# A nanobody against citrate lyase acyl carrier protein

The nanobody in this study covers a surface of bacterial citrate lyase acyl carrier protein built mostly from β-strands, with adjoining loops and helices. Methionines and other nonpolar side chains lie there among charged ones.

Target sequence: MELKKTAVAGTMESSDIMVTVEPRESGGIVLELTSSVMKQYGRRIERVIRETAAELGVEHALICAVDKGALDCTVRARVSAAIFRAAERENITWEVGK

Starting nanobody: QVQLVESGGGLVQAGGSLRLACIASGRTSGIIYMAWFRQAPGKEREFVAAILWRGGATYYGESVKGRFTISRDNAKNTVYLQMNRLKPEDTAVYFCAAIVRLGDGTYYSLAIEFWGQGTQVTVSS

Co-folded model of the target and the binder:
Amino acid sequence: MELKKTAVAGTMESSDIMVTVEPRESGGIVLELTSSVMKQYGRRIERVIRETAAELGVEHALICAVDKGALDCTVRARVSAAIFRAAERENITWEVGK
Amino acid sequence: QVQLVESGGGLVQAGGSLRLACIASGRTSGIIYMAWFRQAPGKEREFVAAILWRGGATYYGESVKGRFTISRDNAKNTVYLQMNRLKPEDTAVYFCAAIVRLGDGTYYSLAIEFWGQGTQVTVSS
């Protein structure tokens, strides 16, 4: 998926994660993460972010994530939304063409 | 090592306006976001606003959307919070925060939050 602009999803509210995706031409996925639960869950949050980006076909990006205790499903949702916004695309739907 | 100093707090009547400032000093080259949070007595710290340092995109908590504006002066490493149509429920200590990358941002997966001491805003009815 081609990223066209910097985009953000989520908030810095409790139980949320603010995710910023910036396009890059090379260097793979660079992740800058802070989390209120970093010691306990930092590695898992990083894994969920990187797996989500890879599943959406993002090869190069700078991703900044400010986590305030988001569940994994929230992390996936915010990363996906930020990537779709950066690509200037709608969210994935199953009813293509209608 | 980033130090944040807030100013501009005070007492204001409901419907009034205030402008907060936060000056960042020290190792400021790695700033990713500047943000404002607030904490009223007996409540959890609440997100108010954030500005993405590169590009200047802004984000707001639901309770302040349309009334507050975050802005920046990159040359002075300063972020501002313009607070309009203030309500008594906006009464809180307002904290500036900076989200700062470790290293040069090409390889690391860590960032650190730095916080100011806070400035009191009191809105009377």
């Amino acid at each position: 998926m081609e990223l066209k602009k910097t985009a953000v999803a989520g908030t810095m509210e409790s139980s949320d994660i603010m995710v910023t995706v910036e396009p890059r031409e090379s260097g793979g996925i660079v992740l800058e993460l802070t989390s209120s639960v970093m010691k306990q869950y930092g590695r898992r949050i990083e894994r969920v972010i990187r797996e989500t980006a890879a599943e959406l076909g993002v090869e190069h990006a700078l991703i900044c994530a400010v986590d305030k205790g988001a569940l994994d499903c929230t992390v996936r949702a915010r990363v996906s939304a930020a990537i779709f916004r950066a690509a200037e695309r709608e969210n994935i739907t199953w009813e293509v063409g209608k | 090592q980033v130090q944040l100093v807030e100013s501009g707090g005070g007492l204001v009547q409901a419907g009034g306006s205030l402008r907060l400032a936060c000056i960042a000093s020290g190792r400021t080259s790695g700033i990713i976001y500047m943000a404002w949070f607030r904490q009223a007595p007996g409540k959890e710290r609440e997100f108010v606003a954030a500005i993405l340092w590169r590009g200047g995109a802004t984000y707001y908590g639901e309770s302040v959307k349309g009334r507050f504006t975050i802005s920046r002066d990159n040359a002075k490493n300063t972020v501002y919070l313009q607070m309009n149509r203030l309500k008594p429920e906006d009464t809180a200590v307002y904290f500036c925060a900076a989200i700062v990358r470790l290293g040069d941002g090409t390889y690391y997966s860590l960032a650190i939050e730095f916080w100011g001491q806070g400035t009191q805003v009191t809105v009377s009815s």

All structures and binding effects here are computed estimates that await experimental confirmation. Numbering is sequential along each chain and follows no antibody scheme.

At the start, binder Tyr33, Phe37, Phe47 and Ala50 surround target Met12, while the CDR3 loop pairs its backbone with target Leu31 and Leu33. Each mutant is compared with the parent sequence, meaning the best design so far, and its replacements are kept only where stated.

## R101M

The thing to know about R101M is that it greatly weakens the predicted interaction. In CDR3, Arg101 lies against target Glu32 and forms a salt bridge with it. Methionine offers length without charge, and the mutant cannot be placed reliably on the target. Losing the charge pair is a plausible cause.

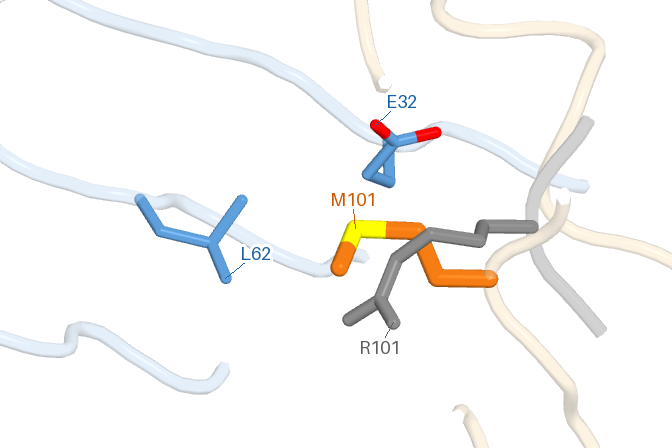
R101M near target Glu32 and Leu62, with the old side chain gray, the new one orange and target residues blue. In every panel, a dashed line is a polar contact in that particular model; only those that persist from model to model count as bonds in the text.

## Y59N

In silico, the Y59N mutant's affinity improves greatly over the parent sequence. Tyr59, in CDR2, rests on target Val8 and Met18. Asparagine still meets Met18, touches target Thr11 and hydrogen-bonds to the backbone of target Gly10. A short amide seems well matched to this loop's exposed backbone. Y59N is carried forward.

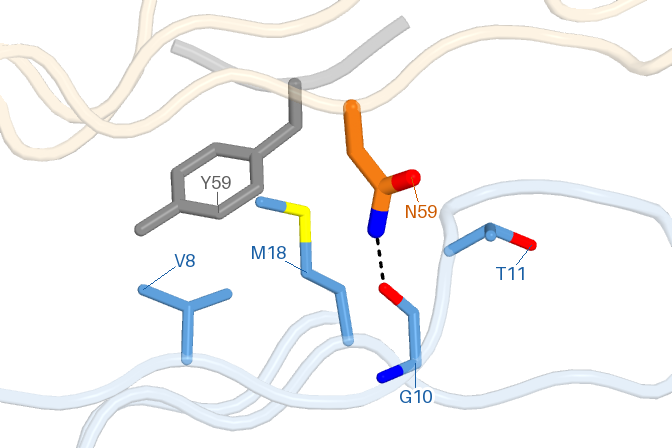
Y59N with target Val8, Gly10, Thr11 and Met18.

## T106V+Y108F+I112K

As for T106V+Y108F+I112K, the nanobody is predicted to bind better, and all three CDR3 replacements are kept. Binder positions 106 and 112 only graze the target before and after. Phe108, lacking tyrosine's hydroxyl, meets the same target residues: Leu31, Leu33 and Glu46. These contacts do not explain the gain.

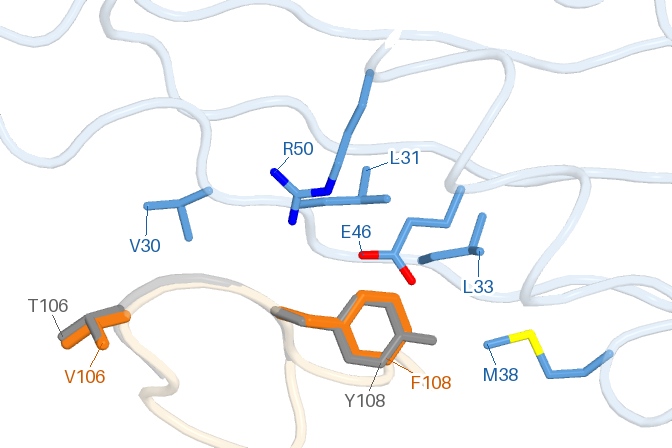
Y108F and T106V with target Val30, Leu31, Leu33 and Glu46.

## F108Y

For F108Y, the computed effect on binding is strongly unfavorable. This reversal isolates one of the previous replacements and shows that phenylalanine matters. Tyrosine keeps the ring's contacts and adds target Met38, but binder Leu110 loses Met38, and binder Tyr107 loses packing and a hydrogen bond with target Arg50. Accommodating the hydroxyl apparently unsettles the neighbors.

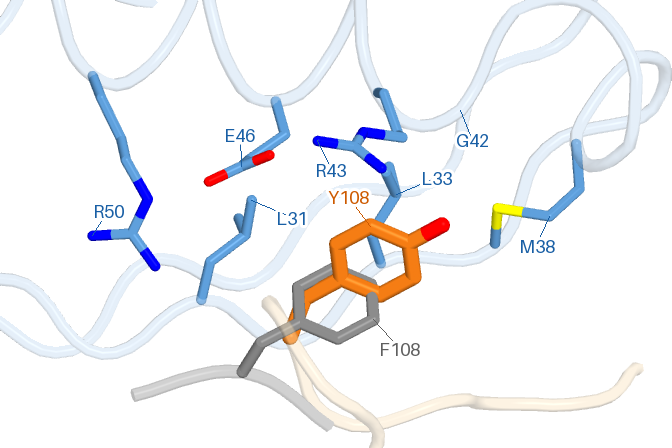
F108Y with target Leu31, Leu33, Met38, Glu46 and Arg50.

## Y33L+E113M

The modelled effect of Y33L+E113M on binding is detrimental. In CDR1, Tyr33 spans target Met12, Met18 and Val66 and hydrogen-bonds to Thr20, whereas leucine retains only Met12. In CDR3, methionine gives up Glu113's salt bridge to target Lys68. Either loss could be responsible.

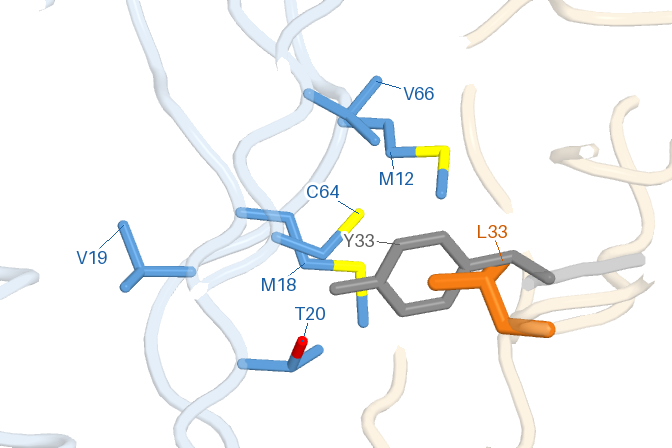
Y33L with target Met12, Met18, Thr20 and Val66.

## Y33R+Y107R+L110S

The thing to know about Y33R+Y107R+L110S is that it sharply weakens predicted binding. Binder Arg33 still bonds to target Thr20 but leaves the nonpolar Met12 and Val66. In CDR3, Arg107 keeps the backbone bonds yet brings a positive charge beside target Arg50, and the small Ser110 loses leucine's contact with target Met38. Repulsion and lost packing may both contribute.

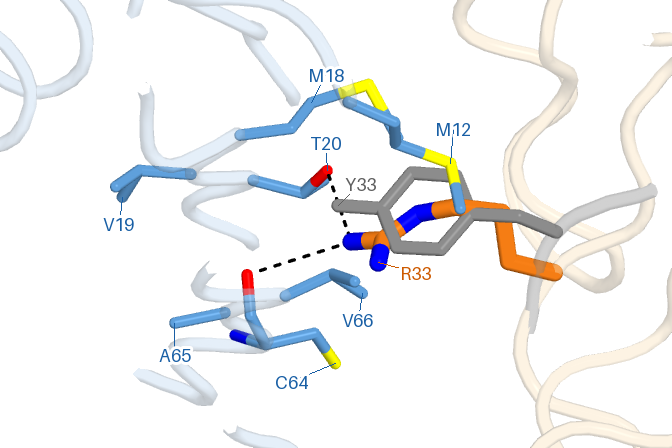
Y33R with target Met12, Met18, Thr20, Cys64 and Val66.

## R54W+F108W+A111I

In silico, the affinity of R54W+F108W+A111I falls far below that of the parent sequence. The salt bridge from CDR2 Arg54 to target Glu22 disappears, as does Phe108's packing, and neither tryptophan finds a lasting contact. Binder Ile111 touches target Leu33 and Thr34 without alanine's backbone hydrogen bonds to them. The added bulk may push CDR3 out of alignment.

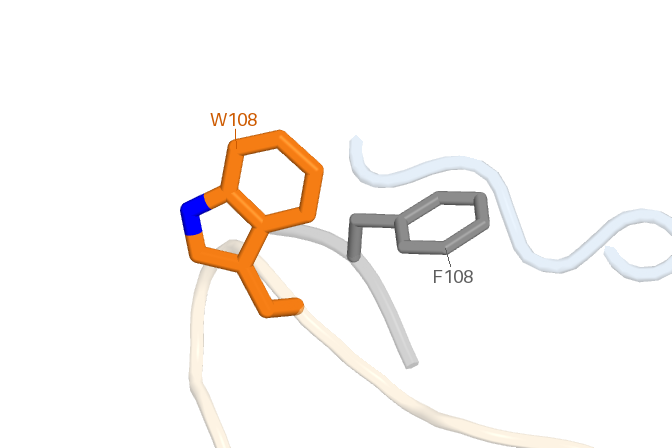
F108W, with the old binder superimposed on the new pose.

## I99D+F108I

As for I99D+F108I, the nanobody is expected to bind much worse. In CDR3, position 99 trades packing against target Val66 for a salt bridge with target Lys68. Binder Ile108 loses the ring's hold on target Leu31 and Leu33 and only brushes Glu46. The new charge pair seemingly cannot make up for the lost nonpolar contact.

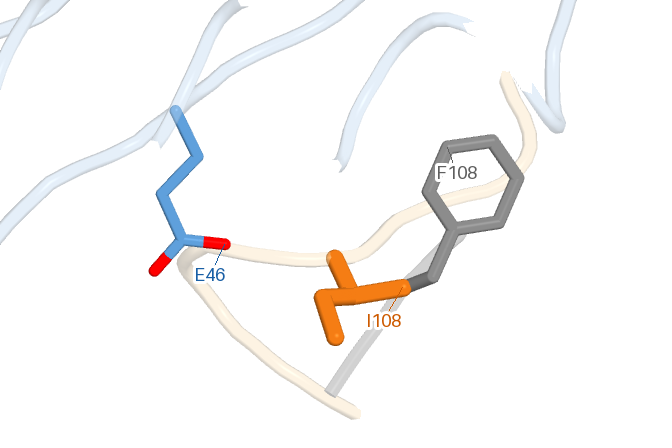
F108I near target Glu46, with the old binder superimposed on the new pose.

## L52M

For L52M, the predicted effect on binding is about neutral, so leucine stays. Leu52, in CDR2, sits against target Thr20. Methionine does likewise and also reaches target Thr6. Either nonpolar side chain appears adequate, and an extra contact need not bring a gain.

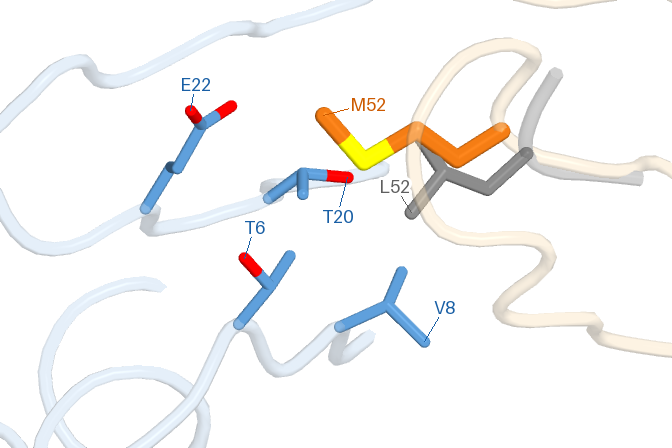
L52M with target Thr6, Val8, Thr20 and Glu22.

## I32K+S109T+L110N

The computed effect of I32K+S109T+L110N on binding is highly detrimental. In CDR1, Lys32 gains a salt bridge to target Glu32 but loses isoleucine's contact with target Cys64. Binder Thr109 preserves the backbone pairing, while the polar Asn110 scarcely reaches target Met38. Lost packing is again a likely cost, though no replacement is isolated.

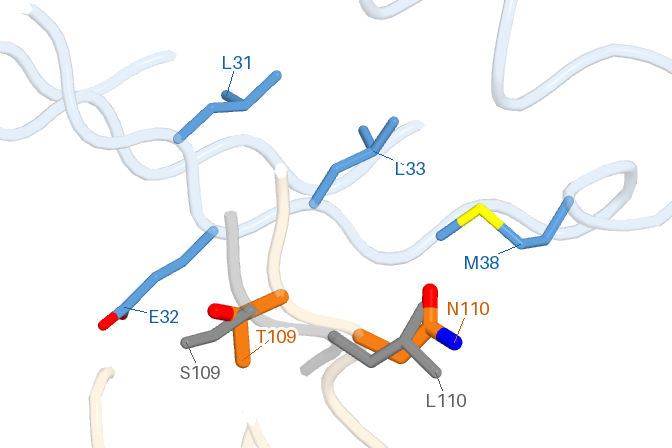
S109T and L110N with target Leu31, Glu32, Leu33 and Met38.

## A35D+G105K+V106I

The thing to know about A35D+G105K+V106I is that it greatly weakens the modelled interaction, leaving no trustworthy bound arrangement. In the parent sequence, CDR1 Ala35 just brushes target Met12, and CDR3 Gly105 and Val106 skim target Val30. A charge near Met12 or the loss of glycine's flexibility might be costly, but such light contacts cannot settle the cause.

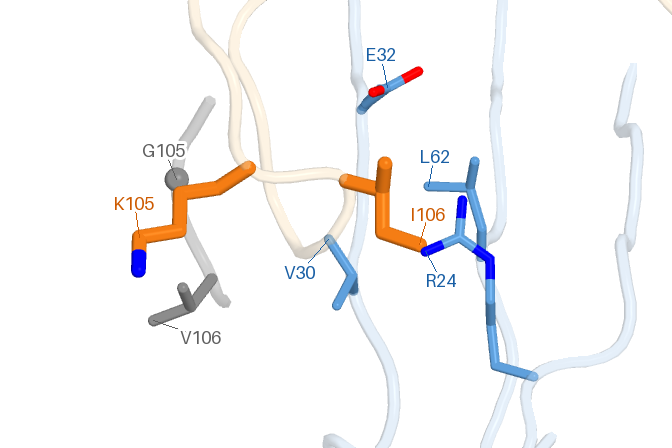
V106I and G105K near target Arg24, Val30, Glu32 and Leu62, with the mutant laid onto the earlier pose.

## F108Y+S109T

In silico, the affinity of F108Y+S109T declines relative to the parent sequence. Binder Tyr108 adds target Met38 and Gly42 to its contacts, and Thr109 adds target Glu32. However, binder Tyr107 loses hydrogen bonds to target Arg50 and the Leu31 backbone. The decline is milder than with F108Y alone, suggesting that threonine partly compensates.

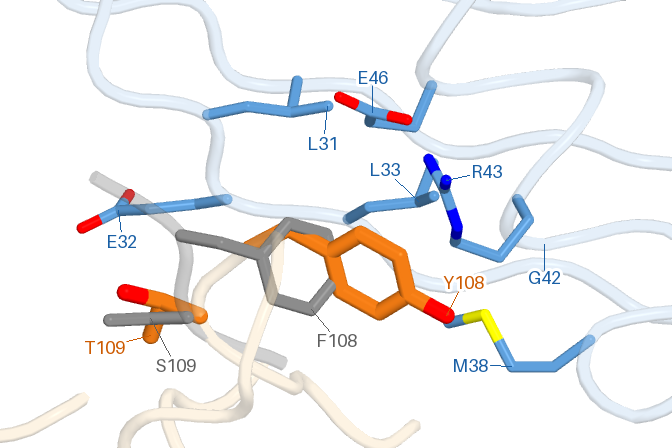
F108Y and S109T with target Leu31, Glu32, Leu33, Met38 and Gly42.

## F108T

As for F108T, the nanobody is predicted to bind worse. Threonine makes new hydrogen bonds to target Glu46 and Arg50, but it lacks the ring's contact with target Leu33, and binder Tyr107 loses a hydrogen bond to Arg50. Filling this site with a nonpolar ring seems worth more than bonding to its charged residues.

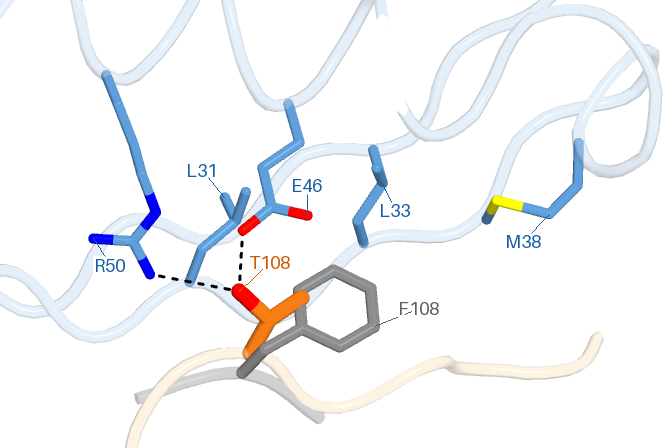
F108T with target Leu31, Leu33, Glu46 and Arg50.

## L52M+F108Y

For L52M+F108Y, the expected effect on binding is strongly unfavorable. Binder Met52 keeps leucine's contact with target Thr20. Tyr108 again reaches target Met38, while binder Tyr107 loosens from target Leu31 and Arg50. Given how each replacement behaves alone, tyrosine is the probable cause.

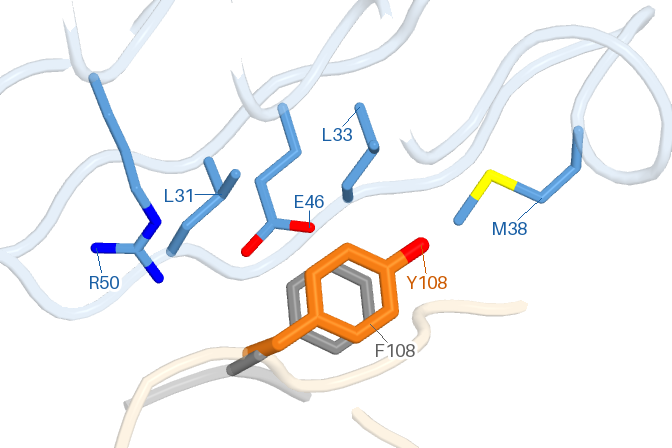
F108Y with target Leu31, Leu33, Met38, Glu46 and Arg50.

## A57L+S109T

The predicted effect of A57L+S109T on binding is favorable, and both replacements join the parent sequence. In CDR2, Ala57 hardly reaches target Val8, whereas leucine lies across Thr6, Ala7 and Val8. Binder Thr109 keeps serine's backbone bonds to target Leu31 and Leu33. The wider packing offers a plausible explanation, but neither replacement is tested alone.

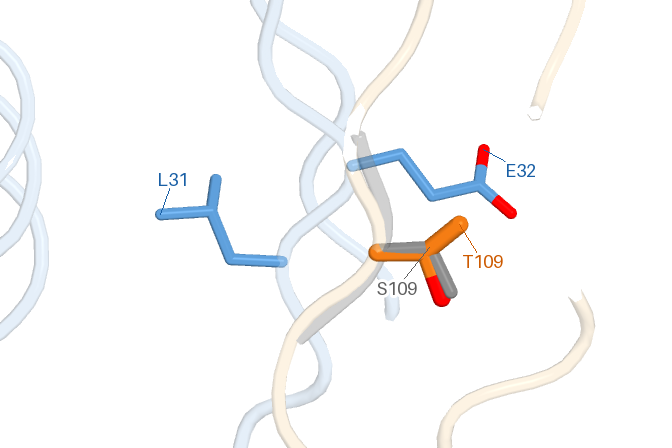
S109T with target Leu31 and Glu32.

## I99L+R101Y+A111V

The thing to know about I99L+R101Y+A111V is that it severely weakens computed binding. All three sit in CDR3. Position 99 shifts from target Val66 to Thr34, Tyr101 forfeits the salt bridge to target Glu32, and Val111 loses the backbone bonds to target Leu33 and Thr34. Like isoleucine earlier, a β-branched residue at 111 may hinder strand pairing.

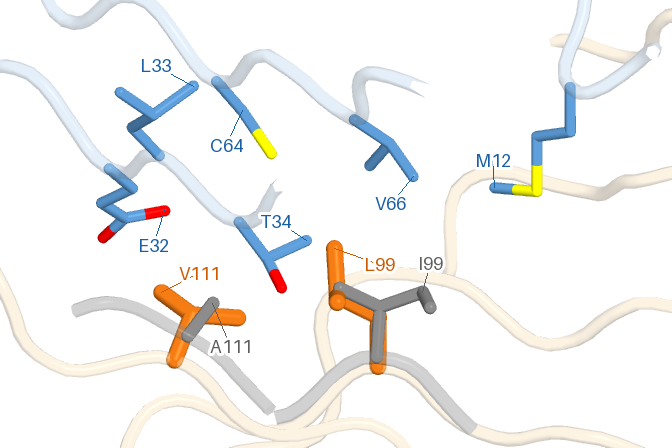
I99L and A111V with target Glu32, Leu33, Thr34 and Val66.

## L52N+T109V+E113D

In silico, the affinity of L52N+T109V+E113D drops far below that of the parent sequence. Beforehand, binder Leu52 covers target Thr20, Thr109 pairs with the target strand, and Glu113 bridges to target Lys68. Asparagine is more polar than leucine and aspartate shorter than glutamate, but no dependable complex emerges to show which change matters.

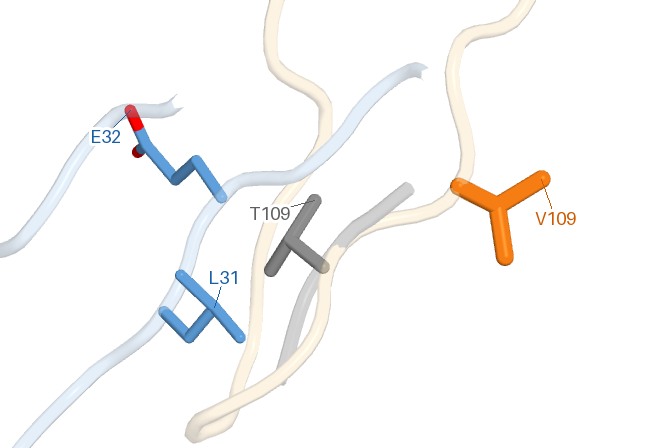
T109V near target Leu31 and Glu32, with the mutant laid onto the earlier pose.

## The resulting design

The best design carries Y59N, T106V+Y108F+I112K and A57L+S109T. It is predicted to bind far better than the starting nanobody, and its interface is modelled with confidence.

Final sequence: QVQLVESGGGLVQAGGSLRLACIASGRTSGIIYMAWFRQAPGKEREFVAAILWRGGLTNYGESVKGRFTISRDNAKNTVYLQMNRLKPEDTAVYFCAAIVRLGDGVYFTLAKEFWGQGTQVTVSS

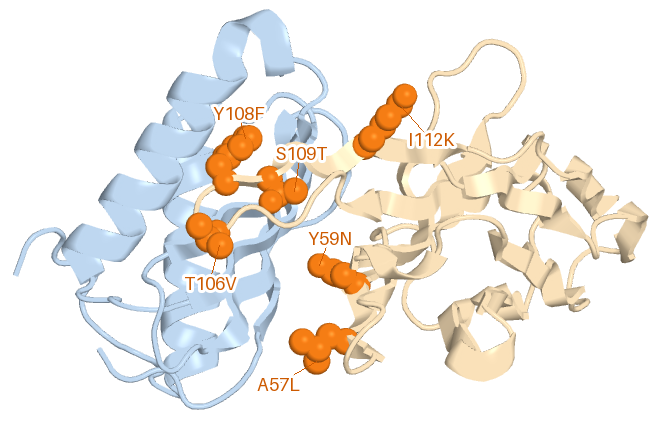
The final complex, with the target pale blue, the binder pale orange and side chains that differ from the start as orange spheres.

## What this target wants from a binder

The predictions favor a CDR3 whose backbone, at positions 107, 109 and 111, pairs with the target strand from Leu31 to Thr34. The clearest side-chain preferences are phenylalanine at binder position 108, against target Leu31 and Leu33; asparagine at 59, bonded to target Gly10; and arginine at 101, paired with target Glu32. At binder position 52, leucine and methionine serve about equally.

Combined replacements give more tentative support to binder Tyr33 and Ile99 on the nonpolar patch around target Met12 and Val66, Ile32 on target Cys64, Leu57 on target Val8, Tyr107 on target Arg50, Leu110 on target Met38, and Glu113 opposite target Lys68.

The predictions disfavor tyrosine or threonine at binder position 108. Less certainly, they also disfavor tryptophan or isoleucine there, branching at 111, a positive charge at 107, and salt bridges gained at the expense of nonpolar packing.